Scientist: Which surface of the target does this nanobody cover?

Colleague: Mainly a helix, plus a neighbouring strand and nearby loops, on a GGDEF domain-containing protein from an unclassified Colwellia. The structures and outcomes here are all computed, with no experimental test behind them.

Scientist: The target sequence is MSCSLTGALNRIGLRKCFDQLTPTDLQNLSIIFLNIDNYQDLSPNYGQPMADKILQLFVGEINITCRSSDTLVRWNTEEFLLACPDTTLAQAVAVADKIRANIVDSAWPKGIQLSCSTGVAQMHDEDLNHFVARANKALYKAKNTGSNRTAAA

The starting nanobody is QVQLQESGGGVVGPGGSLRLACAFSGRTSAINLVAWFRQTPGEERDFVAAIARKTGSPSYGDFVEGRFTITRDNAKNTVNLQMNFLKPEDTADYYCAAVILDPNFNADEYWGQGTQVTVSS

Co-folded model of the target and the binder:
Amino acid sequence: MSCSLTGALNRIGLRKCFDQLTPTDLQNLSIIFLNIDNYQDLSPNYGQPMADKILQLFVGEINITCRSSDTLVRWNTEEFLLACPDTTLAQAVAVADKIRANIVDSAWPKGIQLSCSTGVAQMHDEDLNHFVARANKALYKAKNTGSNRTAAA
Amino acid sequence: QVQLQESGGGVVGPGGSLRLACAFSGRTSAINLVAWFRQTPGEERDFVAAIARKTGSPSYGDFVEGRFTITRDNAKNTVNLQMNFLKPEDTADYYCAAVILDPNFNADEYWGQGTQVTVSS
């Protein structure tokens, strides 16, 4: 299942993709949880159509920064999860950092300065819910320590 | 190819400080990120810190809680980890790693040999 606005999978789509991963795919599986910093300010300041446009452009920047084997999931309004098969924790942190740099360096409409925060985890012997929870906790730490940064679990 | 060598490990009392260094050579201009990990016997490697080579943007693991600072010296091809307020649970082998992303974002990962940090009372 995918989001018509962004084209990203939803949570149900992620579950189905995860269930289809082979044991080889699960070796070195990492996820990057992403949150657009201060997204709640976009609609009041620029209108909802601009906020929607920013989401579409944000997804576009992620897609050009990742591999075709990576899967992007819209988690909620301004949060996304990038699933990265065959990607170790160190590699996922490098990708997350590259995504953040590209977002900061991009030219956004109306001169908007956009950034995102990221939380990264590598799969352990755990179920999907615990795996996602570890990345989400790391994301929360990144947001609480100043935003526009990466934390890893 | 990239080669990495850690140094600066040793024995220190609780509350003490150590400064680890990671020296890298080879295709150093291609490195996107340098990271520190630590490992105790029988456990998974824990992420400690990372720094982006281009931006200098640092990231830290949960347990660091402001005690460690990662910095870079691109001219010397080194990355340093300043560790303050060390606790017995910080005892581990510390490894540096370098990540190179190609234009298609496939990643190569290179590791050093490790340096032992022991925090004992």

Numbering runs sequentially along each chain, not by an antibody scheme. Where do they meet?

Colleague: The binder's Leu33, Val99 and Leu101 lie along the target helix around Ala94. Its framework residues Phe37 and Phe47 rest on the target's Leu89, and its Asp62 forms a salt bridge with the target's Lys141.

Scientist: Take each variant against the incumbent, the best design so far. Good or bad for binding: Leu101→Ile in CDR3?

Colleague: Neither, in the prediction. Isoleucine keeps leucine's contacts with the target's Ala94 and Val95 and adds Lys98. Either aliphatic shape seems to fit, and leucine stays.

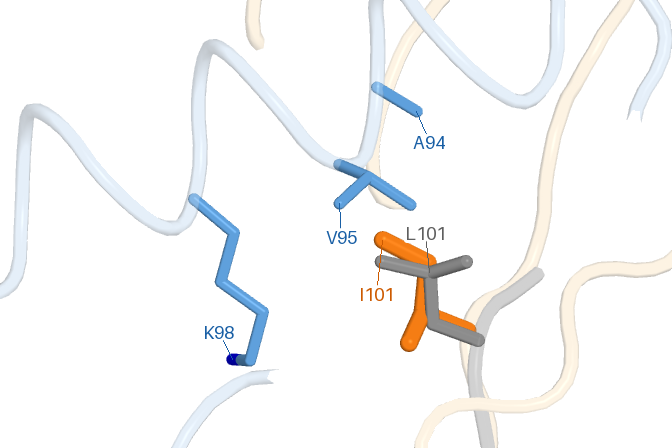
Leu101→Ile beside Ala94, Val95 and Lys98, with the old side chain gray, the new one orange and target residues blue. In every panel, a dashed line is a polar contact in that particular model; the text counts only contacts that most of the models share.

Scientist: With Ser59→Leu in CDR2, is binding tightened or loosened?

Colleague: Loosened, by the look of the model. Serine touches the target's Thr150, and leucine also reaches Val93 and Ala151. The extra contact doesn't explain the setback. Serine is retained.

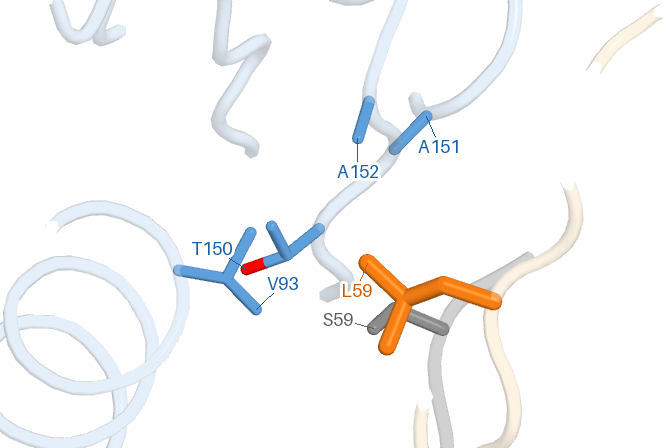
Ser59→Leu with the target's Val93, Thr150, Ala151 and Ala152.

Scientist: How does Asn32→Asp in CDR1 affect recognition of the target?

Colleague: Predicted recognition improves. Neither residue makes steady contact with the target, so the added negative charge may act indirectly, perhaps on loop shape. This variant becomes the incumbent.

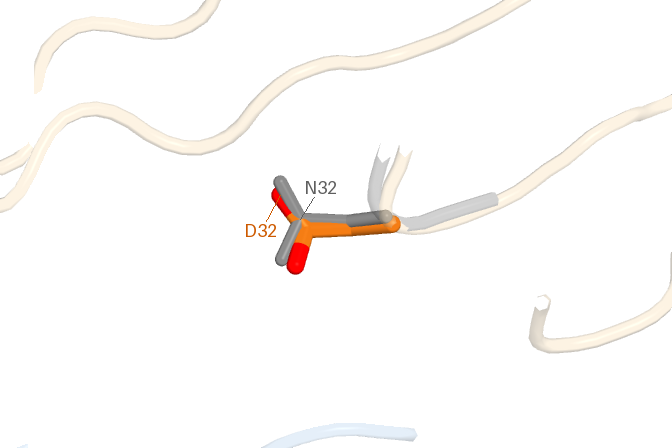
Asn32→Asp, with no target residue close enough to draw.

Scientist: Is Leu101→Phe good or bad for binding?

Colleague: Bad, the model says. In this incumbent, leucine touches the target's Ala94, Val95 and Lys98. Phenylalanine keeps only the first two, and the binder's Asp62 loses its salt bridge. A rigid ring may sit poorly against this helix, so leucine remains.

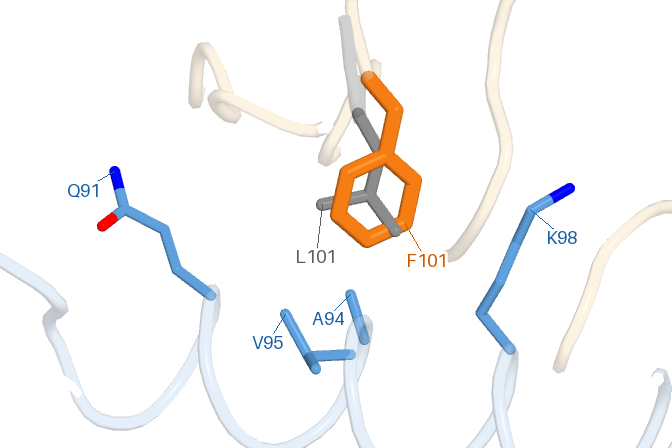
Leu101→Phe with the target's Gln91, Ala94, Val95 and Lys98.

Scientist: Does Glu109→Asp in CDR3 tighten or loosen the hold?

Colleague: It is expected to loosen it. Both acids hydrogen-bond to the target's Thr88 and Gln91, but packing shifts from Thr88 to Gln91. Aspartate is one carbon shorter and perhaps makes those bonds less comfortably. Glutamate is kept.

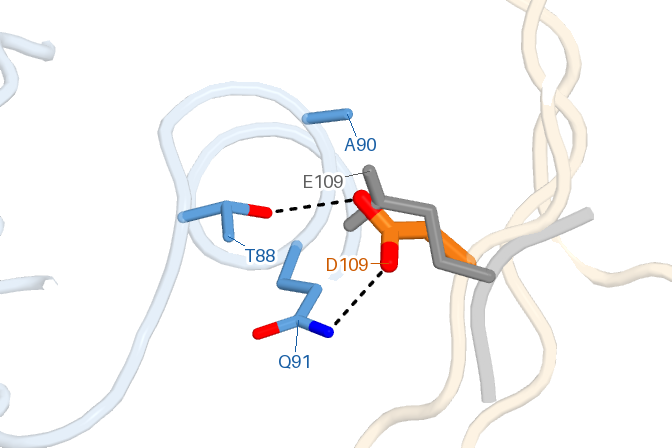
Glu109→Asp with the target's Thr88, Ala90 and Gln91.

Scientist: What does Ala52→His in CDR2 do to recognition?

Colleague: Recognition suffers badly in the prediction. Alanine only grazes the target's Asp97. Histidine presses against it, while the binder's Phe37 loses contact with the target's Leu89. The ring may be too bulky here, and alanine stays.

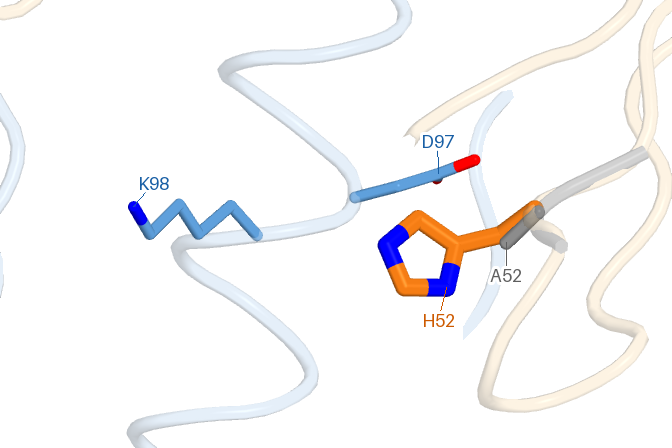
Ala52→His with the target's Asp97 and Lys98.

Scientist: Good or bad: Phe105→Asn in CDR3?

Colleague: Neither, as modelled. Phenylalanine rests on the target's Thr65. Asparagine keeps that contact and hydrogen-bonds to Thr65's backbone and the target's Lys98. Such bonds may merely replace ones to water. The incumbent stands.

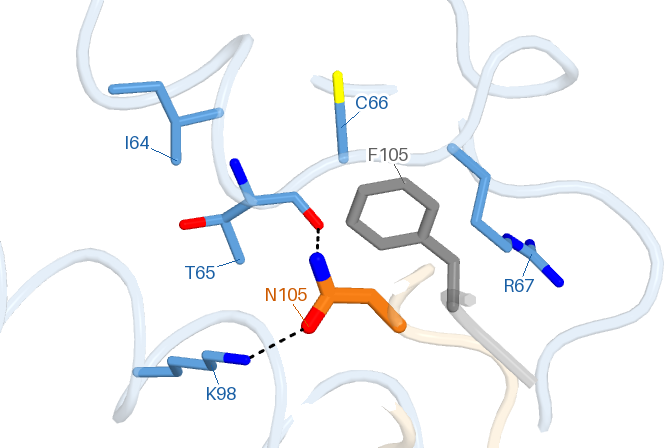
Phe105→Asn with target residues including Thr65 and Lys98.

Scientist: And with Phe105→Met, tighter or looser?

Colleague: Seemingly neither, going by the prediction. The flexible methionine extends the contact from the target's Thr65 to Val95 and Lys98, but the wider reach brings no advantage, and it isn't adopted.

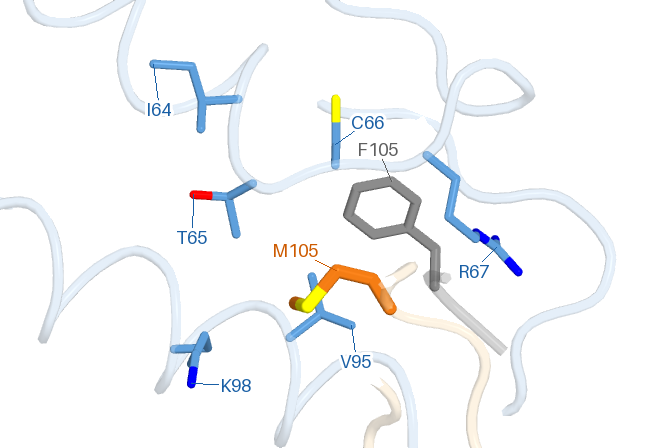
Phe105→Met with target residues including Thr65, Val95 and Lys98.

Scientist: Could you help me understand how Ala107→Thr in CDR3 affects recognition?

Colleague: Modelled recognition looks essentially the same. Threonine keeps alanine's contact with the target's Gln91 and adds a hydrogen bond to its Arg67. There seems to be room for the hydroxyl but little reward, so alanine remains.

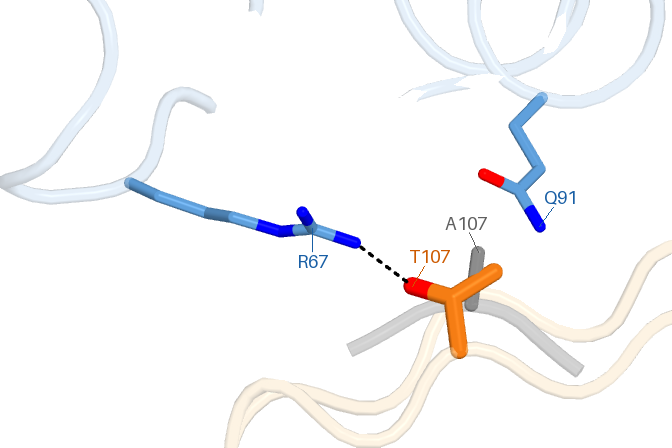
Ala107→Thr with the target's Arg67 and Gln91.

Scientist: Would Phe105→Tyr be good or bad?

Colleague: It is predicted to be neutral. The ring trades the target's Thr65 for Cys66 and Arg67, and the binder's Phe37 comes away from the target's Leu89. This loop seems to accept several arrangements. Phenylalanine stays.

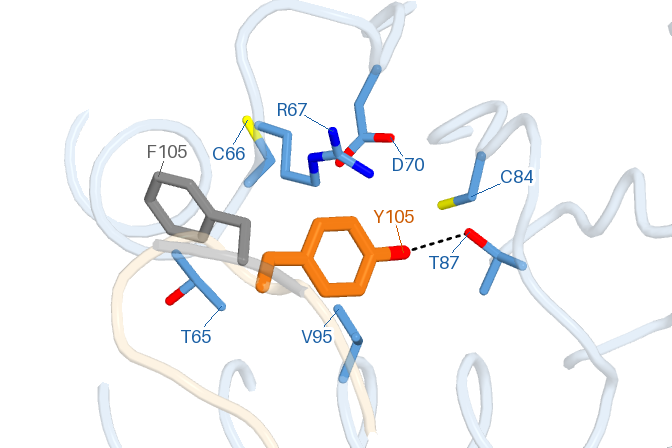
Phe105→Tyr with target residues including Thr65, Cys66 and Arg67.

Scientist: Is binding tightened or loosened by Arg53→Met in CDR2?

Colleague: Tightened, by the look of the model. Neither side chain touches the target consistently, so contacts offer no explanation. Like Asn32→Asp, it lowers the binder's net charge, which might help near the target's Lys98 and Arg100, though that is conjecture. The new incumbent carries both substitutions.

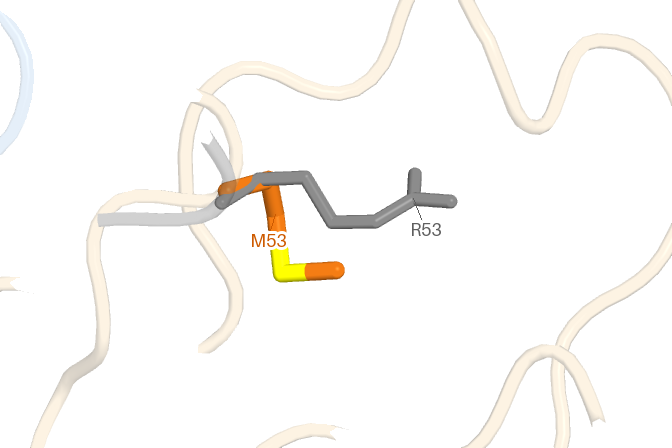
Arg53→Met, with no target residue near enough to show.

Scientist: How does recognition respond to Pro58→Asn in CDR2?

Colleague: It suffers, the model suggests. Proline just brushes the target's Thr150, asparagine makes no steady contact, and the binder's Ser59 loses a hydrogen bond to Thr150's backbone. Proline's rigidity may position its neighbour, and it is retained.

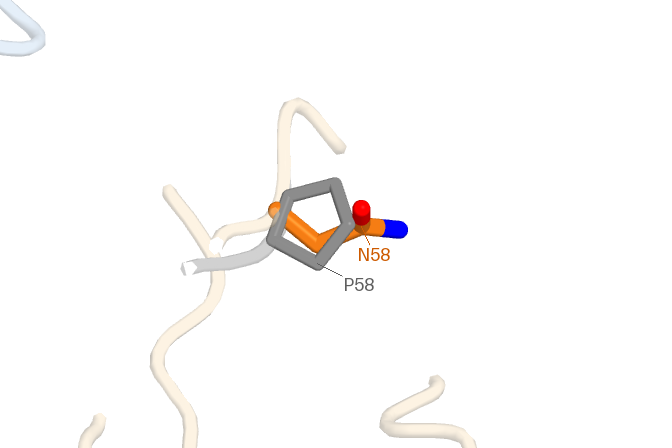
Pro58→Asn, with no target residue within drawing range.

Scientist: On this incumbent, is Leu101→Phe good or bad?

Colleague: Very bad for predicted binding. Both residues touch the target's Ala94 and Val95 here, so the contacts don't account for the drop. Still, two setbacks with the ring and none with isoleucine suggest an aliphatic site. Leucine stays.

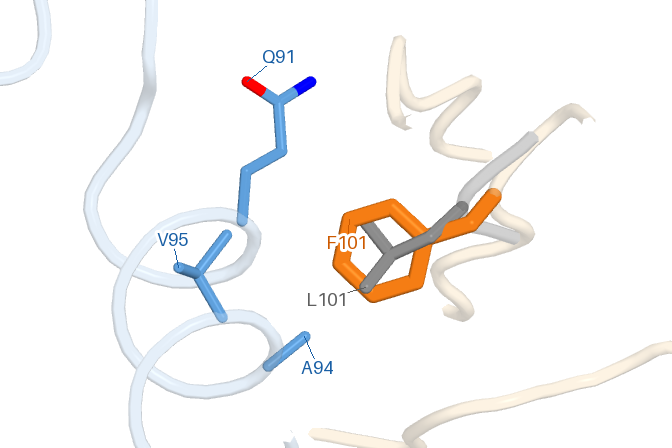
Leu101→Phe with the target's Gln91, Ala94 and Val95.

Scientist: With Ser59→Ile, does the grip tighten or loosen?

Colleague: It tightens in the prediction. Isoleucine gives up serine's hydrogen bond but still touches the target's Thr150 and reaches Val93 and Asp97, bridging strand and helix. The binder's Gly61 gains a backbone hydrogen bond to the target's Lys141, while its Ala52 leaves Asp97. Leucine fared worse here, so branching nearer the backbone may matter, although the incumbent was different then. Isoleucine is carried forward.

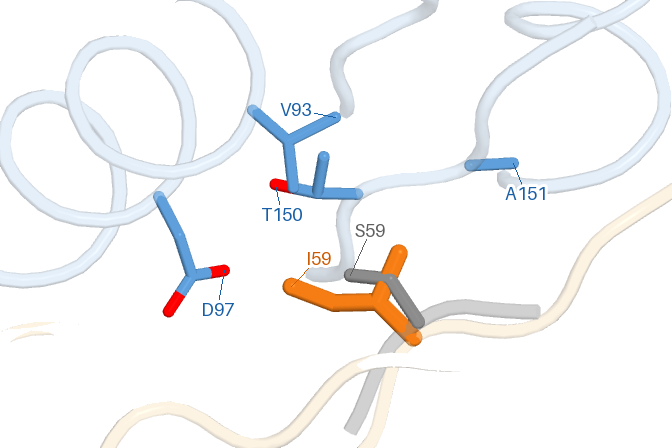
Ser59→Ile with the target's Val93, Asp97, Thr150 and Ala151.

Scientist: What is the effect of Phe105→Thr on recognition?

Colleague: Essentially none is predicted. Phenylalanine now touches the target's Thr65 and Lys98, whereas threonine only skims Arg67. Losing so much contact without penalty suggests this side chain contributes little. The incumbent is unchanged.

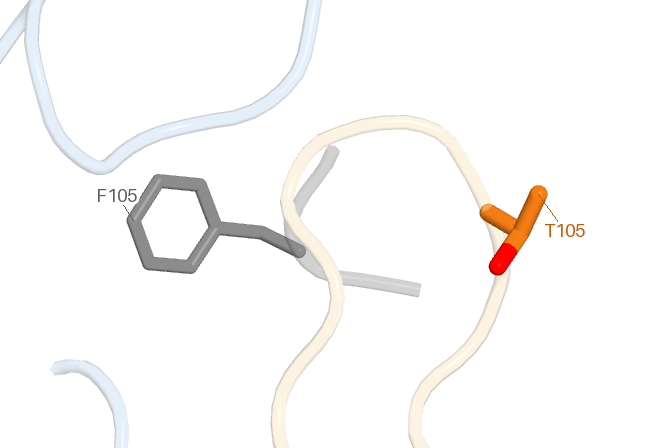
Phe105→Thr, with the old binder laid onto the new pose and no target residue close enough to draw.

Scientist: Good or bad for binding: Leu33→Phe in CDR1?

Colleague: Very bad, as computed. Leucine sits on the target's Val93 and Ala94, while phenylalanine shifts to Ala94 and Asp97. Despite gains elsewhere, the binder's Ser57 loses its hydrogen bond to the target's Arg100, and its Val99 loses the target's Gln91. The ring probably unsettles the fit along the helix, so leucine is kept.

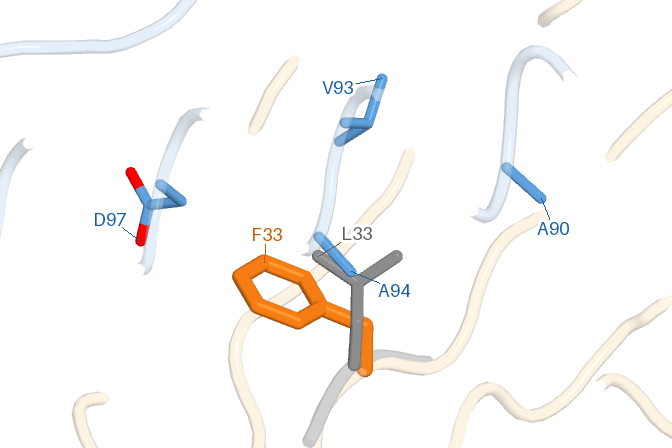
Leu33→Phe with the target's Ala90, Val93, Ala94 and Asp97.

Scientist: Which design comes out best overall?

Colleague: The one with Asn32→Asp + Arg53→Met + Ser59→Ile. Its predicted binding is far better than the starting design's, and its interface is modelled with confidence. Its sequence is QVQLQESGGGVVGPGGSLRLACAFSGRTSAIDLVAWFRQTPGEERDFVAAIAMKTGSPIYGDFVEGRFTITRDNAKNTVNLQMNFLKPEDTADYYCAAVILDPNFNADEYWGQGTQVTVSS

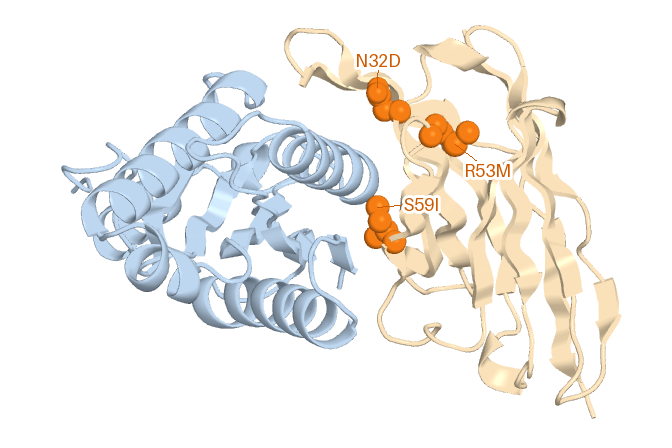
The final complex, with the target pale blue, the binder pale orange and the side chains that differ from the start as orange spheres.

Scientist: So what does this target want from a binder?

Colleague: The predictions favor aliphatic side chains against its helix: the binder's Leu33 on Val93 and Ala94, leucine or isoleucine at 101 on Ala94 and Val95, and Ile59 spanning Val93 and Thr150. The binder's Val99, Phe37 and Phe47 also pack there or nearby, though no variant probes them.

Around that patch, the predictions favor the binder's Glu109 reaching the target's Thr88 and Gln91, along with Pro58, a small residue at 52, and Asp32 and Met53 away from direct contact. The binder's Ser57 hydrogen-bonds to the target's Arg100, and its Gly61 and Asp62 engage Lys141. Binder position 105 tolerates varied chemistry, and 107 accepts alanine or threonine. The models argue against rings at 33, 52 and 101, a shorter acid at 109, asparagine at 58 and, on the starting design at least, leucine at 59.